# Editing a minibinder against the cupin protein WbuC

The chemical problem at this site is how to grip a largely polar surface. The target, the cupin domain of the WbuC metalloprotein from Pseudomonadota, presents flexible arginines and lysines, exposed backbone and scattered nonpolar patches. A binder must cover those patches while replacing the hydrogen bonds that nearby polar groups would make with water.

Target sequence: MKRIQASDLAALSRDASKAPRRRSNLNLHPELADPVQRLLNAIEPGSYVPPHRHGSPAKWELFVILSGAIAVLIFDGEGKVLERVELDADGPTRMVEIPPAAWHSAVALRAGTVVLEVKPGPYAALASEDFASWAPKDGTEEAAALVERLARAGVGECLG

Starting 86-residue minibinder: MSVKLTLKAEEKKDAKSALQPFTLGGKKYVVEAYAYKTEDGYGWQAQVFPASEDADGYADINQQVQFKKKVSFDPEKNEFVVEIED

The predicted pose of the binder on its target:
Amino acid sequence: MKRIQASDLAALSRDASKAPRRRSNLNLHPELADPVQRLLNAIEPGSYVPPHRHGSPAKWELFVILSGAIAVLIFDGEGKVLERVELDADGPTRMVEIPPAAWHSAVALRAGTVVLEVKPGPYAALASEDFASWAPKDGTEEAAALVERLARAGVGECLG
Amino acid sequence: MSVKLTLKAEEKKDAKSALQPFTLGGKKYVVEAYAYKTEDGYGWQAQVFPASEDADGYADINQQVQFKKKVSFDPEKNEFVVEIED
């Protein structure tokens, strides 16, 4: 039996706050080959999640908020925001499922944000075409600017 | 299977870091080692990500891989040593 306690979430958030990508995850699946991937993802404000899709093969992805708050965005192929859902551990919306192959990103709205992510396995590396071509690569000044826009972006806004 | 990497640190805004592709068990990964200032010197750690082709630095950046690893940082040499075990 694997047990995750509040102190484990806090420790993961501390690790995330010190990492260059401002994220740290803890895999609950014992192997990449597991038929169900399930992981904790500690995400701090300022962390850039490049807009991407799980399209090879097409996979759904479930996000469940455990601590903090996060915005989950769905885009069209050109960077227009089609949907925005805010998850908040202290609020009414606690989970969202991203449909298979949907272009999406997420941005932490509060320090100490941790989500549970669940998606079909086995692990499959993203292909280059599964990163949105309109979005900057991680580690660039353009990426830092986009993460600030993602935090505020509403439905209908064009980020591409 | 295991790999030992020596990485030269680069100065970033609030940290020192190094990013290097590697292969283990026939699969490609990227390791990012980093050091951050503490009251008494530096703390350090590394994260491993699955890699896409040719080390764009973008494997699945939303999914860190949990390998057994040992990380050290030498601030005088400005170098990380990372040992990663499958």

All structures and effects on binding here come from a prediction model's assessment of the interface, not from measurement.

At the start, a binder strand carrying Glu32, Tyr34 and Tyr36 lies against target residues Lys18 to Arg21. Farther along, a binder loop follows the target strand from Arg23 to Asn27. Each round edits the incumbent, the best design so far, and is compared with it.

## Round 1: Y36I and F49I

The calculation strongly disfavors this pair. On neighboring binder strands, Tyr36 rests against target Lys18 and Phe49 against target Arg21. Flat rings may suit those long side chains better than isoleucine does, but the variant cannot be placed reliably, so its contacts are unknown. The starting design stays.

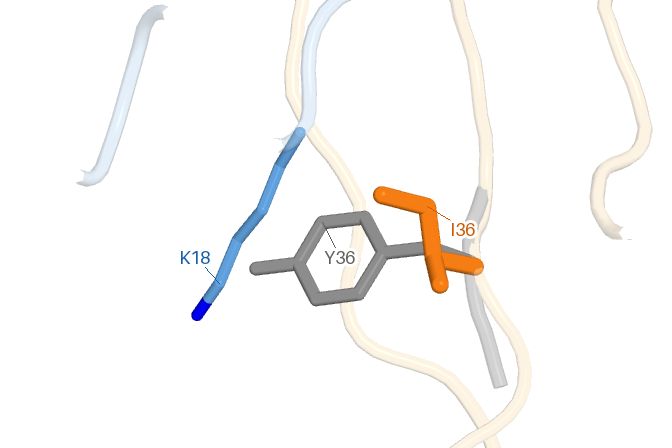
Y36I near target Lys18, with the variant overlaid on the earlier pose; old side chains are gray, new ones orange and target residues blue. Throughout, dashed lines are the polar contacts of just the one model drawn; the discussion ignores those that don't recur across predictions.

## Round 2: Y58E and Q64E

With these two loop edits, the modelled interface improves. Binder Tyr58 lies against target Phe131 and Lys137, whereas Glu58 forms a salt bridge with the lysine. Glu64 keeps its backbone hydrogen bond to target Asn27, and both leans on Asn25 and bonds to its backbone. Acids plausibly suit this basic surface, though either edit could be responsible. Both carry forward.

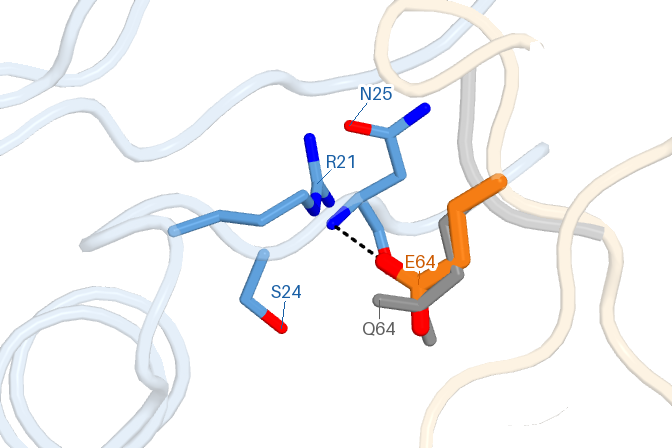
Q64E beside target Arg21, Ser24 and Asn25.

## Round 3: I61P

The proline variant is predicted to bind more tightly. Binder Ile61 touches target Arg21, Pro50 and Asp138. Pro61 keeps the backbone bond to Arg23, adds one to Arg21, and nestles among Pro50, His52, Leu126 and Phe131. Its ring probably fits this hollow while stiffening the loop. This becomes the incumbent.

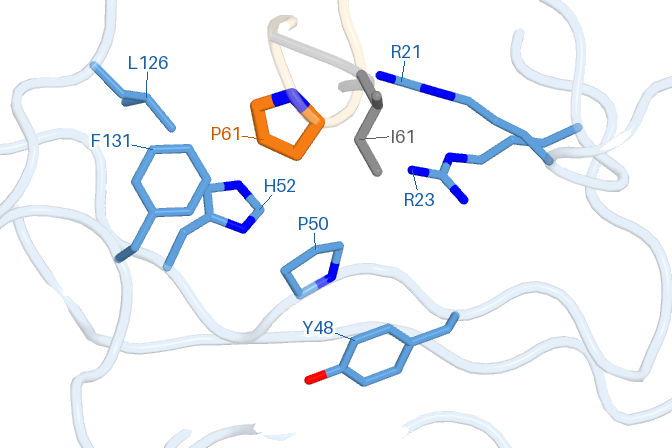
I61P among target Arg21, Arg23, Tyr48, Pro50, His52, Leu126 and Phe131.

## Round 4: A15L, Y36W and S52L

The calculation favors this trio. Binder Leu15, on a strand, reaches target Pro20, where alanine makes no lasting contact, and Trp36 takes over the contact with Lys18. In the loop, Ser52 only grazes the target, while Leu52 covers Leu126 and Phe131. Neighboring binder Glu53 gains a backbone bond to Leu126. Extra nonpolar burial is a likely cause, though no edit is isolated. All three are kept.

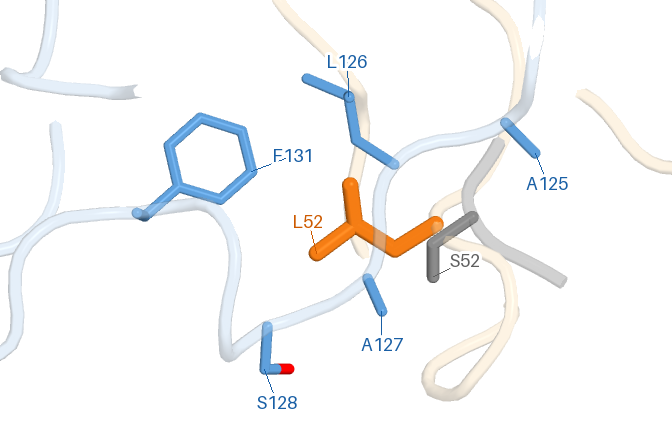
S52L beside target Ala125 to Ser128 and Phe131.

## Round 5: Y34H, L52I and A59H

The modelled interface deteriorates sharply. Binder His34 retains target Ala19 and Pro20 but loses Lys18, and Ile52 slides from Leu126 toward Ala127 and Ser128. In the loop, His59 hydrogen-bonds to target Arg21, which alanine only brushes. That gain apparently cannot offset the disturbed packing, and the incumbent stands.

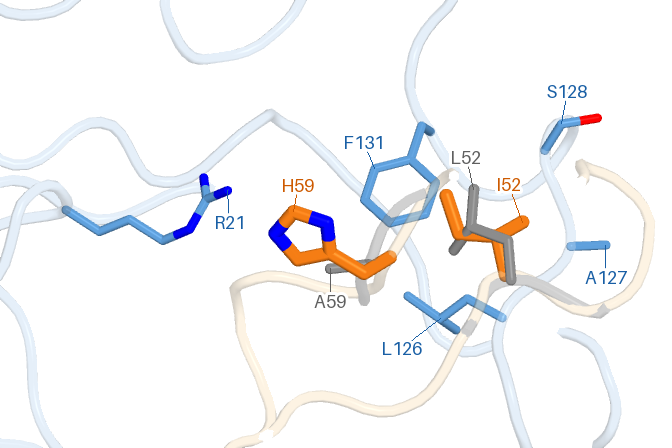
L52I and A59H with target Arg21, Leu126, Ala127, Ser128 and Phe131.

## Round 6: D54V, A59S and E64G

Predicted binding is much weaker, so these loop edits are dropped. Binder Asp54 hydrogen-bonds to the side chain and backbone of target Ser128, which valine can only touch. Gly64 bonds through its backbone to Asn25 and Asn27 but gives up the glutamate's packing. Ser59 gains a bond to target Arg21. Lost polar anchoring and a looser loop may both contribute.

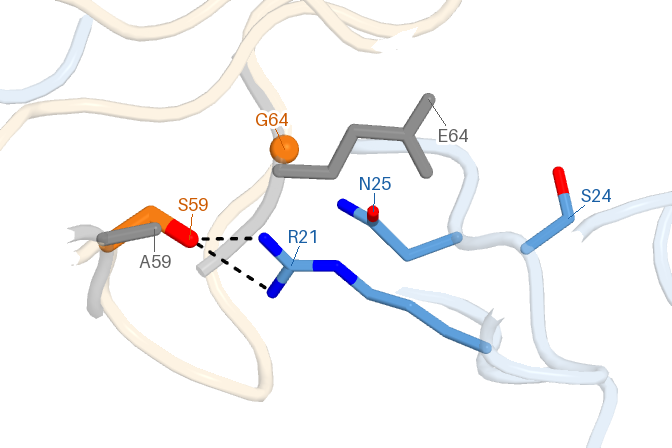
E64G and A59S near target Arg21, Ser24 and Asn25.

## Round 7: L15E, Y34V and D54N

This combination is disfavored and set aside. Binder Glu15 trades contact with target Pro20 for a salt bridge to Arg22. Val34 reaches Pro20 but no longer Lys18 or Ala19, and Asn54 lets go of Ala127 and Ser128. The new charge pair seems not to repay these losses.

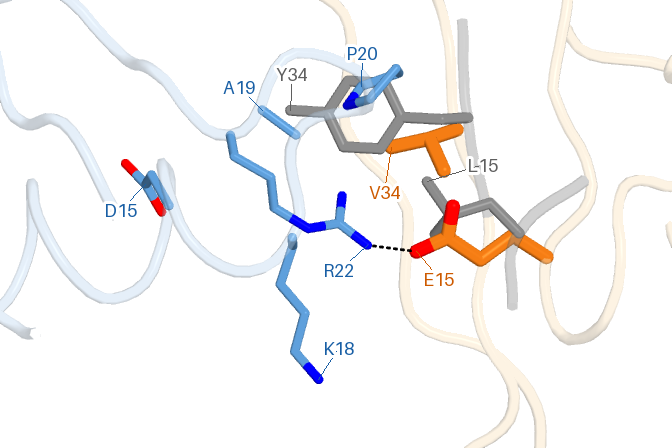
Y34V and L15E with target Asp15, Lys18, Ala19, Pro20 and Arg22.

## Round 8: L15I and E64D

The variant is predicted to bind more weakly, leaving the incumbent in place. Binder Ile15 merely skims target Pro20, where leucine sits firmly. Asp64 reproduces the glutamate's contacts with Asn25 and Asn27. The contacts point toward position 15, although a cost from the shorter acid cannot be excluded.

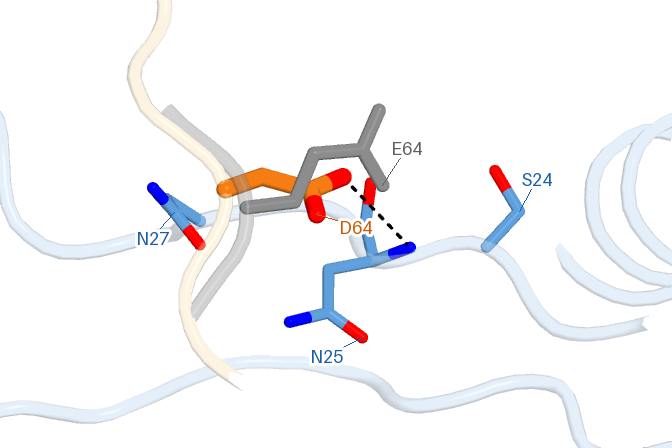
E64D beside target Ser24, Asn25 and Asn27.

## Round 9: P61I

Restoring isoleucine makes the modelled interface deteriorate. Both binder residues touch target Arg21 and Pro50, but isoleucine meets charged Asp138 in place of Phe131. Echoing round 3, this suggests that proline finds the better nonpolar fit. Pro61 stays.

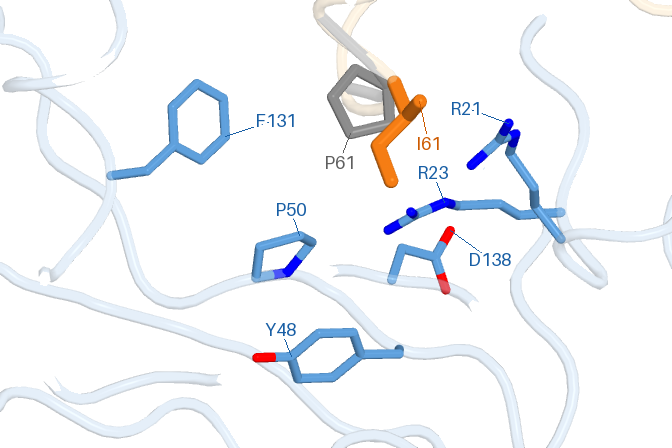
P61I among target Arg21, Arg23, Tyr48, Pro50, Phe131 and Asp138.

## Round 10: E32D and P61A

These edits are heavily disfavored and go no further. Binder Asp32 loses the salt bridge to target Arg21 and the contact with Pro20, while Ala61 loses hold of Arg21, Pro50 and Phe131. Both side chains are probably too small to reach, and the binder shifts on the target.

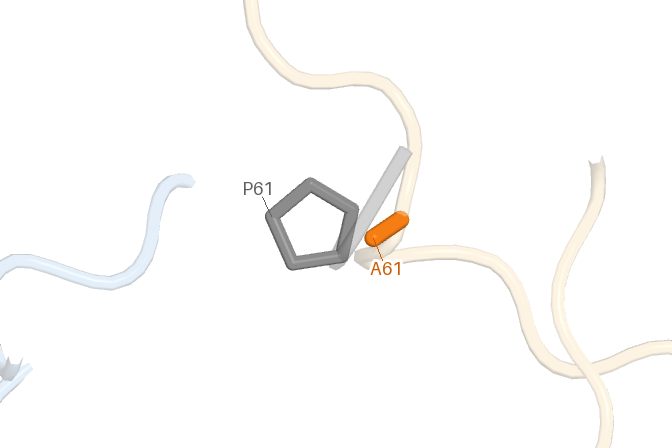
P61A, with the old binder overlaid on the new pose and no target residue near enough to draw.

## Round 11: Q66N

The modelled interface is essentially unchanged. Like glutamine, Asn66 in the binder loop bonds to the backbone of target Asn25 and Asn27, though the additional bond to Asn27 disappears. Either amide seems adequate, and the incumbent keeps Gln66.

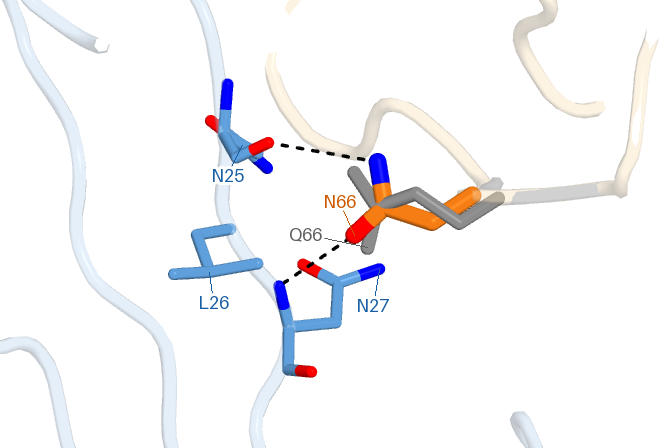
Q66N beside target Asn25, Leu26 and Asn27.

## Round 12: E32W, L52N and E58Q

Predicted binding weakens greatly. Binder Trp32 and Gln58 still touch target Arg21 and Lys137, respectively, but cannot form salt bridges. Asn52 bonds to the Leu126 backbone instead of covering Leu126 and Phe131. Binder Asp56 picks up the pairing with Lys137, evidently without making up the combined loss. None of the edits is kept.

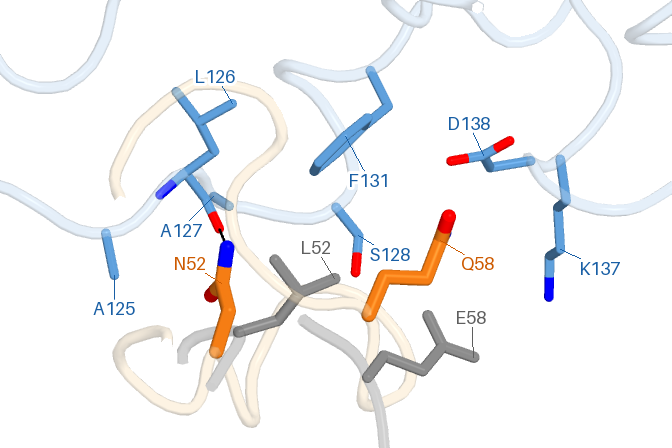
L52N and E58Q with target Ala125 to Ser128, Phe131, Lys137 and Asp138.

## Round 13: Y34D

On its own, this edit makes the modelled interface deteriorate severely. Binder Tyr34 spans target Lys18, Ala19 and Pro20, whereas aspartate touches only Pro20, and binder Glu32 also slips off that proline. Broad coverage appears to matter more here than an acid near the lysine. Tyr34 stays.

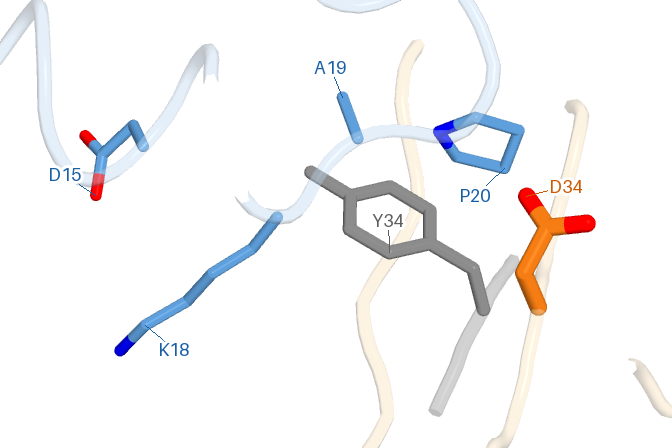
Y34D near target Asp15, Lys18, Ala19 and Pro20.

## Round 14: L52T and Q66N

The calculation disfavors the pair, and the incumbent holds. Binder Thr52 scarcely reaches target Leu126 and Phe131, while Asn66 behaves as before. Since Q66N alone is about neutral, the loss of leucine's nonpolar contact is the likelier cause.

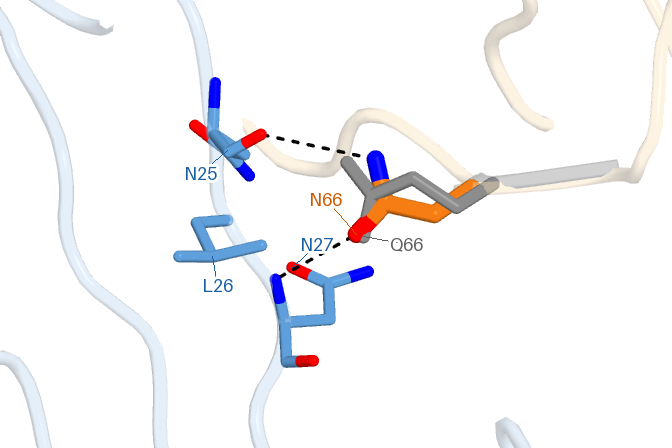
Q66N with target Asn25, Leu26 and Asn27.

## Round 15: Y34E, L52I and V65E

This variant is predicted to bind far more weakly and is discarded. Binder Glu34 retains only target Pro20, and Ile52 again leaves Leu126. In the loop, Glu65 sets a charge against nonpolar target Leu32, which valine only brushes. Each could cost something, and round 13 makes the missing tyrosine a strong suspect.

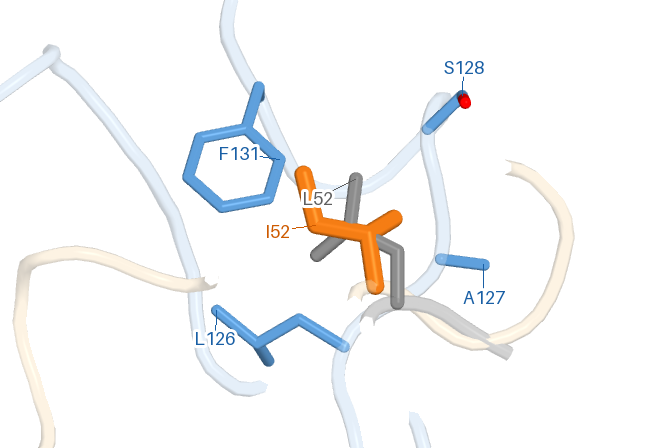
L52I beside target Leu126, Ala127, Ser128 and Phe131.

## Round 16: N62D

The calculation has no clear preference. In the binder loop, Asp62 keeps the hydrogen bond to target His52, loses the one to Arg23 and gains a backbone bond to Asn25. It also approaches the like charge of target Glu61. Gains and losses may cancel, and Asn62 remains.

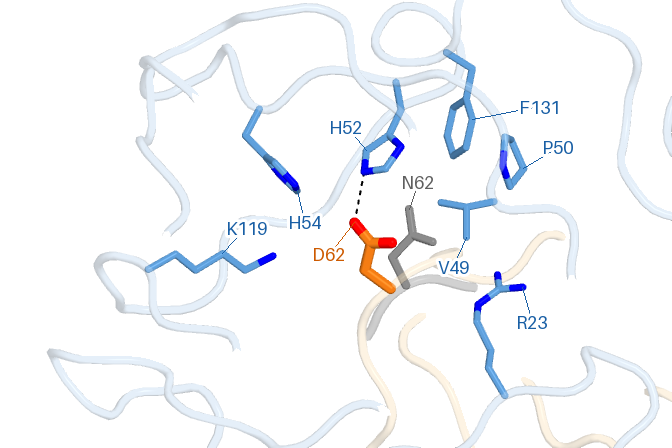
N62D among target Arg23, Val49, Pro50, His52, His54, Lys119 and Phe131.

## The best design and what the target wants

The best design is the round 4 incumbent, carrying A15L, Y36W, S52L, Y58E, I61P and Q64E. It is predicted to bind far more tightly than the start, and its interface is modelled with confidence.

Final sequence: MSVKLTLKAEEKKDLKSALQPFTLGGKKYVVEAYAWKTEDGYGWQAQVFPALEDADGEADPNQEVQFKKKVSFDPEKNEFVVEIED

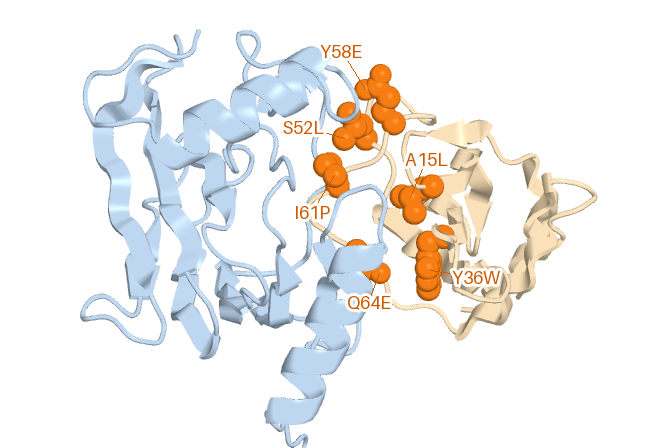
The final complex, with the target pale blue, the binder pale orange and side chains changed from the start shown as orange spheres.

The predictions favor broad, shape-matched coverage of two target regions. Along Lys18 to Arg21, the binder uses Tyr34, aromatics at 36 and 49, and Leu15. Around target Pro50, Leu126 and Phe131, it uses Pro61 and Leu52. Single edits support Tyr34 and Pro61 directly, while the other preferences are inferred from combinations.

The favored polar anchors are binder Glu32 for target Arg21, Glu58 for Lys137, Asp54 for Ser128, and Glu64 with an amide at 66 for Asn25 and Asn27. Position 62 tolerates asparagine or aspartate.

The calculations argue against small or acidic replacements for Tyr34, beta-branched or polar replacements for the two leucines, and removing Pro61. In these variants, a new hydrogen bond or salt bridge does not make up for giving away established packing.